Mutations in a minibinder against a DUF2521 family protein

The target is a DUF2521 family protein from Bacilli: MTVITTFQEKQREKRWKFERRVLRKVSLENIQRSVRLFFQPILSFEVFTHPYLIDQSLDIAVEAYLLGAEYSRFGYFGEDEKSVLFRCERELKELYEQLESYFHLWVKDDCQYAEYEAIVAQFLYHWWKKGYEEGGKGYRLRLH

The starting minibinder, 77 residues long: MREIYTKVLPKLKAFANKVLKEYADAPDDADNEIYKILESEARKLVKEAKSKYAEEIEKIALRLVRIYMYLYFIERK

In silico complex, binder last:
Amino acid sequence: MTVITTFQEKQREKRWKFERRVLRKVSLENIQRSVRLFFQPILSFEVFTHPYLIDQSLDIAVEAYLLGAEYSRFGYFGEDEKSVLFRCERELKELYEQLESYFHLWVKDDCQYAEYEAIVAQFLYHWWKKGYEEGGKGYRLRLH
Amino acid sequence: MREIYTKVLPKLKAFANKVLKEYADAPDDADNEIYKILESEARKLVKEAKSKYAEEIEKIALRLVRIYMYLYFIERK
Repeated sequence: MTVITTFQEKQREKRWKFERRVLRKVSLENIQRSVRLFFQPILSFEVFTHPYLIDQSLDIAVEAYLLGAEYSRFGYFGEDEKSVLFRCERELKELYEQLESYFHLWVKDDCQYAEYEAIVAQFLYHWWKKGYEEGGKGYRLRLH
Repeated sequence: MREIYTKVLPKLKAFANKVLKEYADAPDDADNEIYKILESEARKLVKEAKSKYAEEIEKIALRLVRIYMYLYFIERK
């Protein structure tokens, strides 16, 4: 039984090696603070004491960060940031939709959709860009 | 769907916190063992909940296991 998952375990270990390396520079406190700062204007106060919504928001921030770090190789090889961001459009859209599904019950009654959309997009870009910049440093350090 | 917030997620979170503290000084090659321990507990808790929404609840629980692996990676160094 365990032998049939050996390839999958090797792939997971390979992915985790990347994730461990990239996430080493991340501060949990910084993620938690960014969740509060970005979403305080549009979410009810109760969301910030809800243990699973905060964990889910941390997940989305980490996913955006890892995505930026993974795709930073294109920027290292000369592609401008905006073009690299566009390559991630599908994945970022999926993260947006997932965050929306977590938050839709907690949005303030008077929050406009455009305001919500802008804040979520800014949150995703913030973490994507942090990962992109940190991943780029990693590629530059590997050059000989 | 209230079952996930009362029967599964609180227990999984408490279990994960305990496991990750136990493995705080473990080498990287223990990560797959940690994942399997958390995955097994997630599946067990979903089965014990006996919900007609078991598939949806399982997806959420396994996603949470992945979140705890990320937190483990962040906090180790």

All the structures and binding effects described here come from computation rather than from experiment.

1. For the P10D mutant, binding to the target is predicted to improve. Pro10, in the binder's first helix, simply rests against target Tyr52, whereas Asp10 hydrogen bonds to it through both side chain and backbone. Nearby, binder Leu9 gains a backbone hydrogen bond to Tyr52, binder Leu64 comes against the same residue, and binder Tyr5 shifts from it to target Leu105. Binder Arg63 loses a hydrogen bond to target Gln98. The gain plausibly comes from giving Tyr52 polar partners, a role a proline ring cannot fill. This mutant becomes the parent sequence, the best design so far and the base for further mutations.

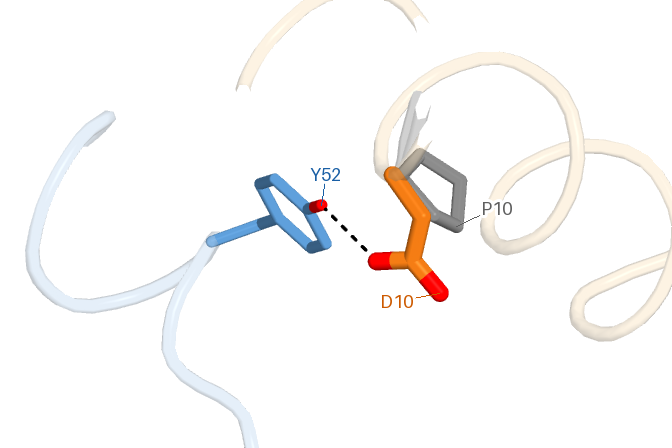
P10D beside target Tyr52, with the old side chain in gray, the new one in orange and the target in blue. Only one of the repeated predictions is pictured each time, with dashes for its possible hydrogen bonds; some don't hold up in repeat predictions, and the text doesn't count them.

2. Carrying E75I, the binder is expected to bind about as well as the parent sequence. Glu75 in helix 3 lies against target Leu28, and isoleucine does the same. A hydrophobic side chain looks like the more natural neighbor for leucine, but it finds no additional partner here. Glu75 stays.

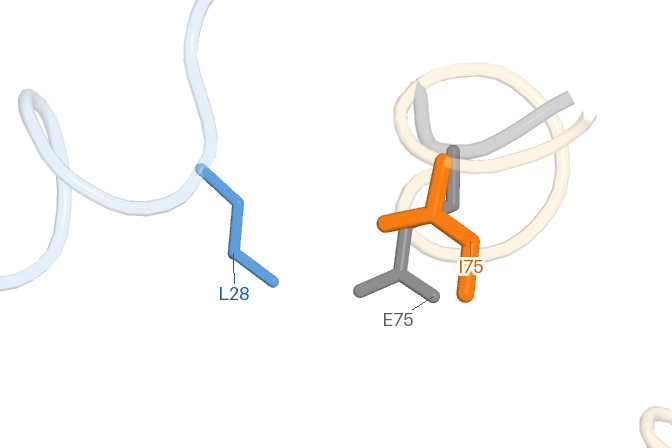
The E75I mutation with target Leu28.

3. Introducing K36A leaves the predicted affinity essentially where it was. Lys36 in helix 2 lies along target Glu9 and forms a salt bridge with it, while alanine is too short to keep any lasting contact. The bridge apparently adds little, as often happens when water competes for both charges. The parent sequence keeps Lys36.

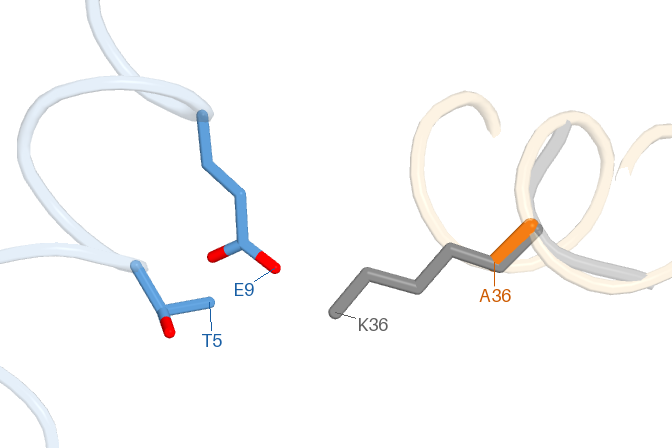
K36A shown with target Thr5 and Glu9.

4. In the E75M mutant, the modelled association with the target is about as strong as in the parent sequence. Methionine touches target Leu28 just as glutamate does. Since neither branched isoleucine nor flexible methionine helps, hydrophobicity alone seems to earn nothing at this spot late in helix 3. The mutation is not kept.

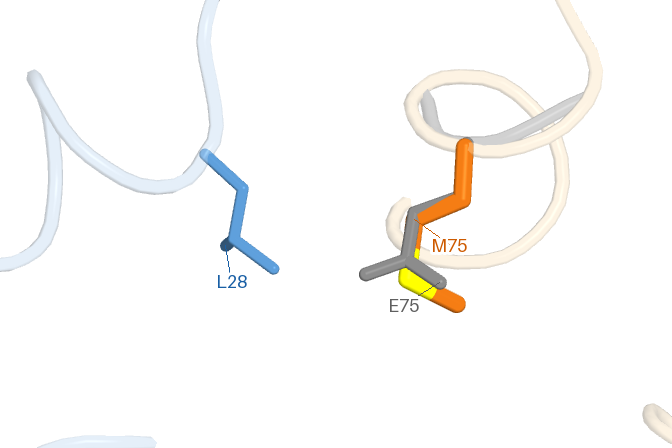
E75M next to target Leu28.

5. For the Y70R mutant, predicted binding is roughly unchanged. Tyr70 in helix 3 sits among target Leu23, Val62, Glu63 and Leu66 and hydrogen bonds to Glu63. Arginine gives up Val62 and Leu66 but forms salt bridges with target Glu19, Asp59 and Glu63, while coming close to the like charge of target Arg15. This looks like an even trade of nonpolar packing for charge pairing, and Tyr70 remains.

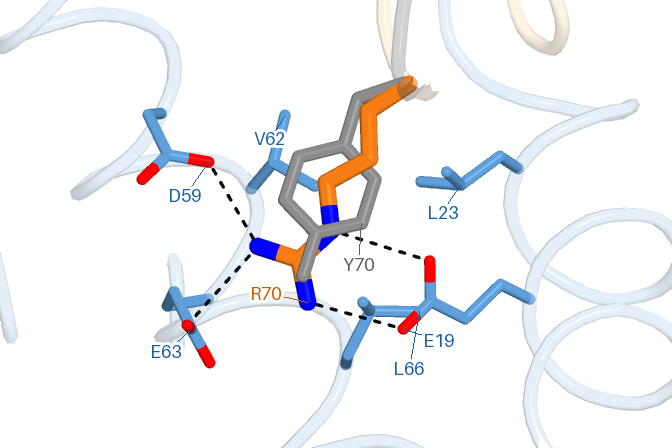
Y70R among target Glu19, Leu23, Asp59, Val62, Glu63 and Leu66.

6. With D28E, the binder is computed to bind much as the parent sequence does. Asp28 in helix 2 leans on target Arg20 and pairs with its charge, and the longer glutamate preserves both interactions. There seems to be room for either acid at this position. Asp28 is retained.

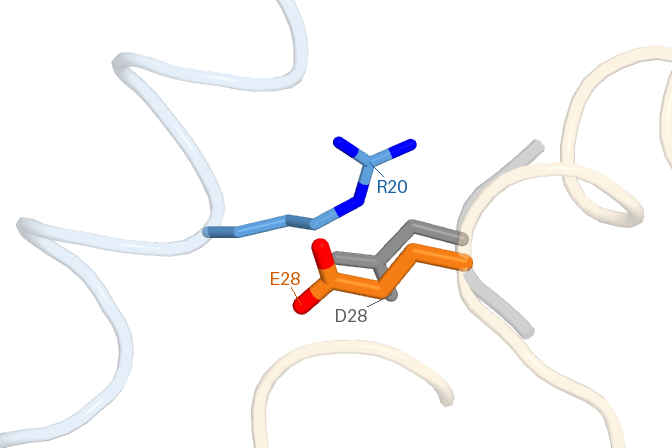
The D28E mutation beside target Arg20.

7. Introducing F73Q lowers the binder's predicted affinity. The ring of Phe73, in helix 3, nestles among target Trp16, Glu19, Arg20 and Leu23, and glutamine reaches only Arg20. A flexible polar amide is probably a poor replacement for a broad ring that covers tryptophan, leucine and the carbon stems of charged side chains. New contacts elsewhere, including binder Ile67 against target Asp55, do not make up the loss, so Phe73 stays.

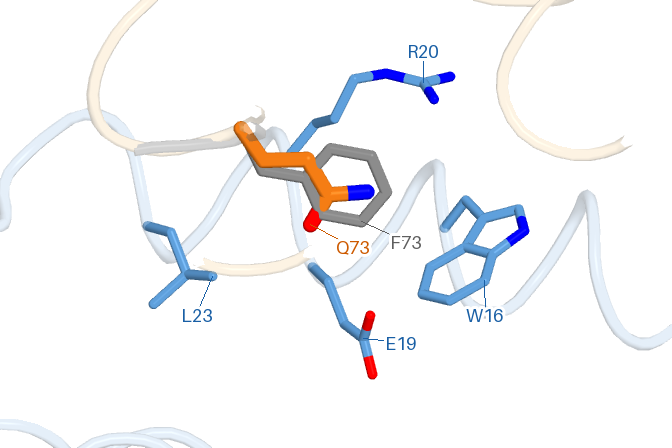
F73Q with target Trp16, Glu19, Arg20 and Leu23.

8. In the Y35H mutant, binding is expected to be about as strong as in the parent sequence. Tyr35 in helix 2 lies against target Arg12 and Trp16, and the smaller histidine exchanges that packing for a hydrogen bond to Arg12. Meanwhile binder Asn32 loses its own hydrogen bond to Arg12, and binder Arg63 regains one to target Gln98. These shifts may simply cancel. The mutation is not carried forward.

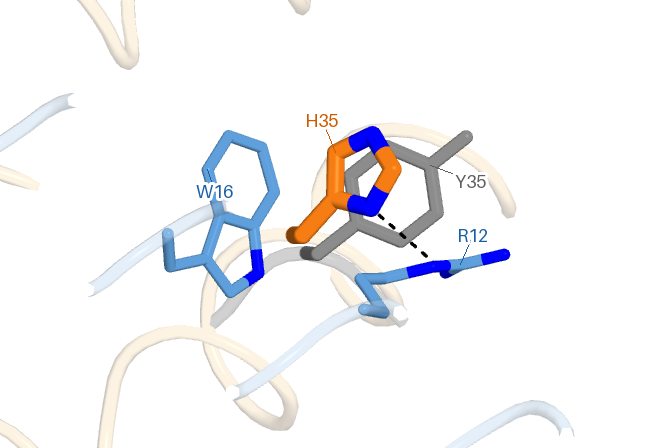
Y35H alongside target Arg12 and Trp16.

9. For the D31E mutant, binding is predicted to deteriorate. Asp31 in helix 2 touches target Trp16 and forms a salt bridge with target Arg20. Glutamate keeps both and also presses against Arg20, while farther off binder Leu64 leaves target Tyr52. The contacts do not really explain the decline. Perhaps the longer acid fits only with some strain, although the same swap is tolerated at binder position 28. The parent sequence keeps Asp31.

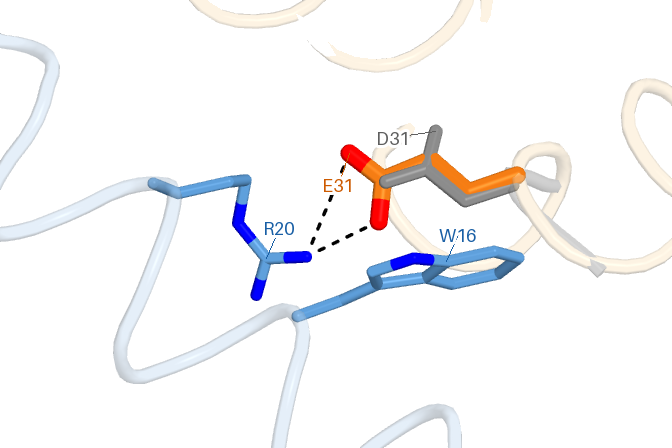
D31E shown with target Trp16 and Arg20.

10. Carrying N32D, the binder is about level with the parent sequence in modelled binding. Asn32 in helix 2 touches target Glu9 and Trp16 and hydrogen bonds to target Arg12. Aspartate stays on Trp16 and turns the hydrogen bond into a salt bridge, but it also puts a negative charge beside Glu9. Attraction and repulsion probably offset each other on this patch of mixed charge, and Asn32 remains.

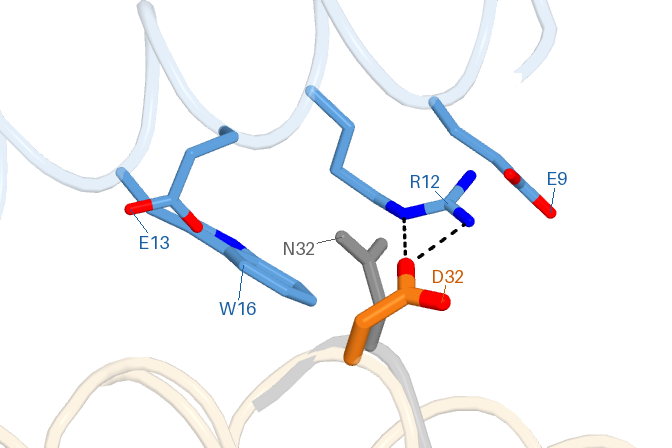
N32D among target Glu9, Arg12, Glu13 and Trp16.

11. Introducing K13V keeps the computed affinity about the same. Lys13 in helix 1 rests on target Tyr52 and forms a salt bridge with target Asp55. Valine retains only the Tyr52 contact, and that tyrosine also loses its hydrogen bond with binder Leu9 and its contact with binder Leu64. As with K36A, a lysine salt bridge appears dispensable. Removing it brings no benefit either, so Lys13 stays.

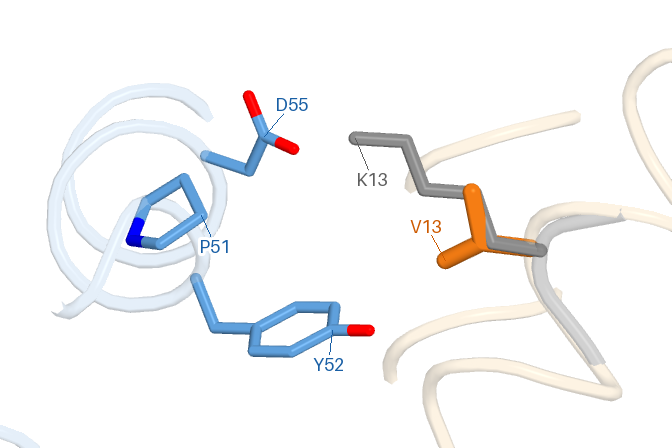
K13V near target Pro51, Tyr52 and Asp55.

12. In the Y5L mutant, the predicted hold on the target is stronger than in the parent sequence. Tyr5 in helix 1 contacts only target Leu105, whereas leucine meets both Leu105 and its neighbor Trp106, with no change in contacts elsewhere. The smaller, wholly nonpolar side chain likely fits this hydrophobic patch better than a flat ring tipped with a hydroxyl. Y5L joins P10D in the parent sequence.

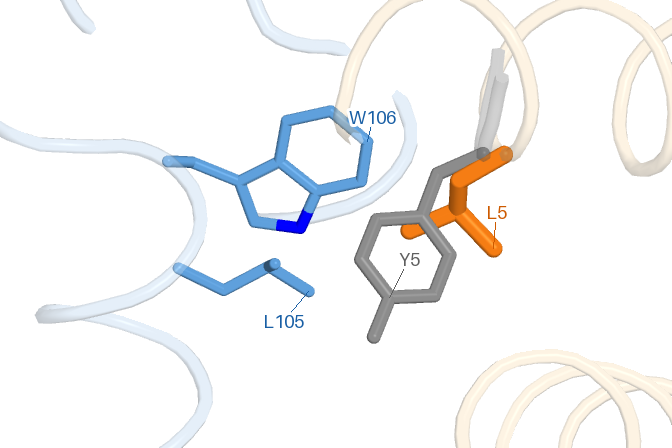
The Y5L mutation with target Leu105 and Trp106.

13. With R2D, the binder shows little change from the parent sequence in predicted binding. Arg2, at the start of helix 1, hydrogen bonds to the backbone of target Leu105 and lies against target Trp106. Aspartate loses both interactions and pairs with target Lys108 instead. The charge reversal is presumably tolerated because each residue finds a partner of its own. Arg2 is retained.

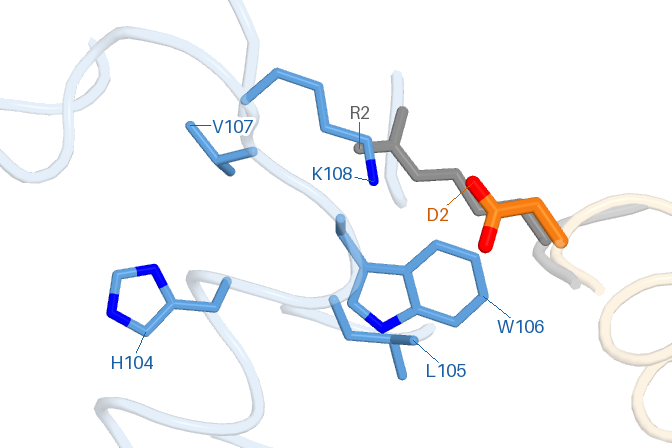
R2D beside target His104, Leu105, Trp106, Val107 and Lys108.

14. Carrying I67F, the binder is predicted to bind better than the parent sequence. Ile67 in helix 3 touches only target Asp59, while phenylalanine extends across Asp55, Leu58 and Asp59. Despite the acidic surroundings, the ring probably benefits from covering the leucine and the carbon portions of the aspartates. Elsewhere, binder Asp28 adds a backbone hydrogen bond to target Arg20, binder Leu71 replaces Glu75 against target Leu28, and binder Leu64 leaves target Tyr52, so a small resettling may contribute. I67F enters the parent sequence.

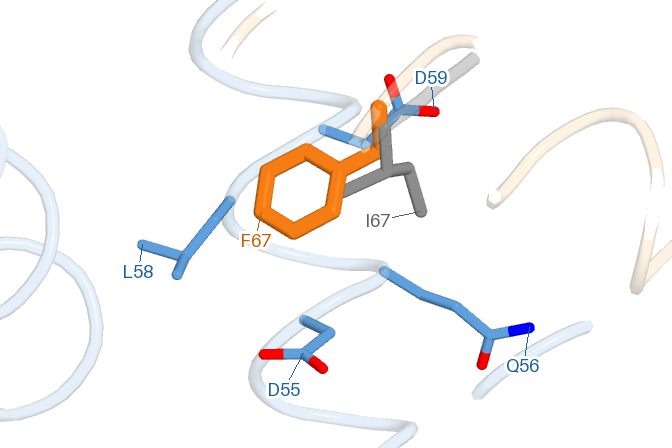
I67F with target Asp55, Gln56, Leu58 and Asp59.

15. Introducing N32Q leaves the expected affinity much as it was. In the current parent sequence, Asn32 in helix 2 only hydrogen bonds to target Arg12. Glutamine keeps that bond, reaches target Glu9 and Trp16, and hydrogen bonds to the Glu9 backbone. The added contacts bring no evident gain, possibly because a longer side chain costs more to hold still. Asn32 stays.

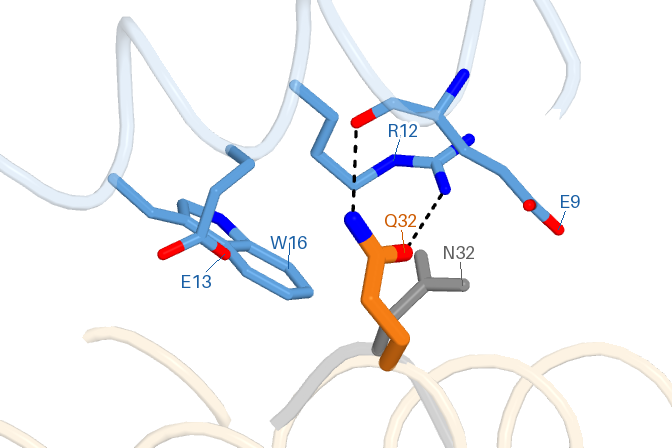
N32Q shown with target Glu9, Arg12, Glu13 and Trp16.

16. In the R2Q mutant, computed binding is about as strong as in the parent sequence. Glutamine reproduces the arginine's hydrogen bond to the target Leu105 backbone and its contact with target Trp106, and binder Asp10 now also nestles against target Tyr52. With positive, negative and neutral residues all faring alike, charge seems unimportant at this end of helix 1. The mutation is not adopted.

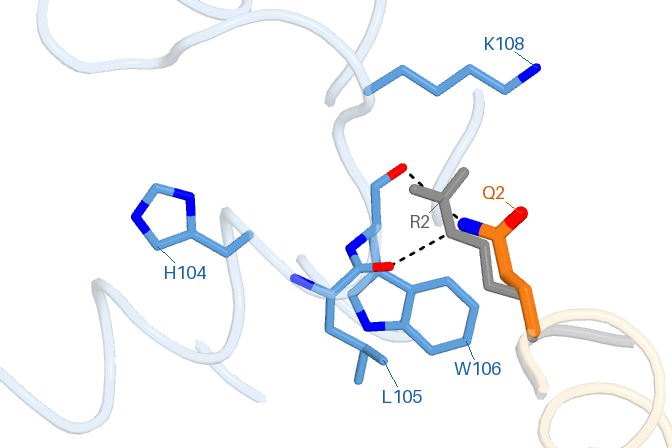
R2Q near target His104, Leu105, Trp106 and Lys108.

17. For the Y35L mutant, binding is predicted to stay about the same. Leucine lies against target Arg12 and Trp16 as tyrosine does, and binder Asp10 again adds packing against target Tyr52. Taken with Y35H, this suggests that the helix 2 position has no particular need for tyrosine and accepts either nonpolar contact or a hydrogen bond. Tyr35 remains.

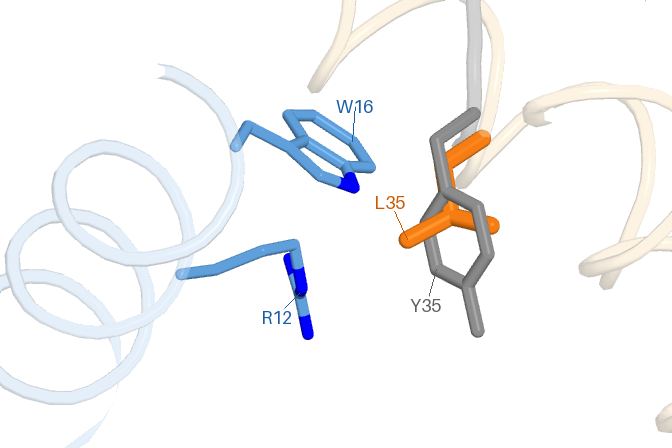
Y35L alongside target Arg12 and Trp16.

The best design overall carries Y5L, P10D and I67F. It is predicted to bind far better than the starting minibinder, and its interface is modelled with confidence.

Its sequence is: MREILTKVLDKLKAFANKVLKEYADAPDDADNEIYKILESEARKLVKEAKSKYAEEIEKIALRLVRFYMYLYFIERK

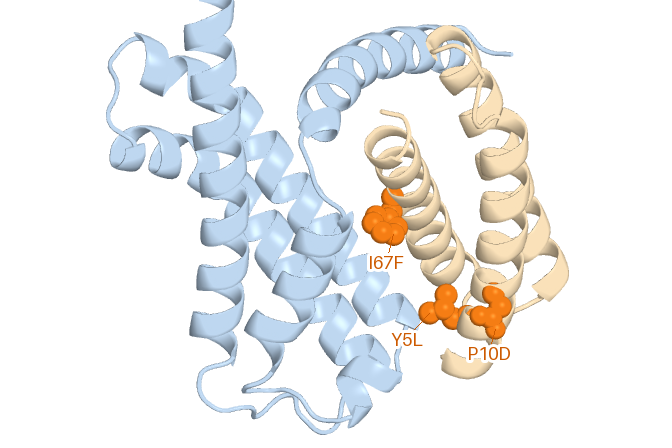
The whole final complex, with the target in pale blue, the binder in pale orange and the side chains that differ from the start as orange spheres.

Against this target, the predictions favor well-fitted nonpolar side chains at a few binder positions. In helix 3, that means phenylalanine at 73, covering target Trp16, Glu19, Arg20 and Leu23, and phenylalanine at 67, reaching target Leu58 along with Asp55 and Asp59. In helix 1, it means leucine at 5, against target Leu105 and Trp106. They also favor short acids in particular places: aspartate at binder position 10 to hydrogen bond with target Tyr52, and aspartate at 31 to pair with target Arg20 beside Trp16.

Other binder positions look more permissive, at least when changed one at a time. Position 70 accepts tyrosine packing or arginine salt bridges, 28 takes either acid, and 2, 32, 35 and 75 tolerate every replacement tried. The salt bridge of either Lys13 or Lys36 can go at little predicted cost.

The choices to avoid in the binder are glutamine in place of the ring at 73, the longer glutamate at 31, and a return to tyrosine at 5, proline at 10 or isoleucine at 67. Added contacts alone are an unreliable guide, since N32Q gains some without improving predicted binding and D31E gains local packing while weakening it.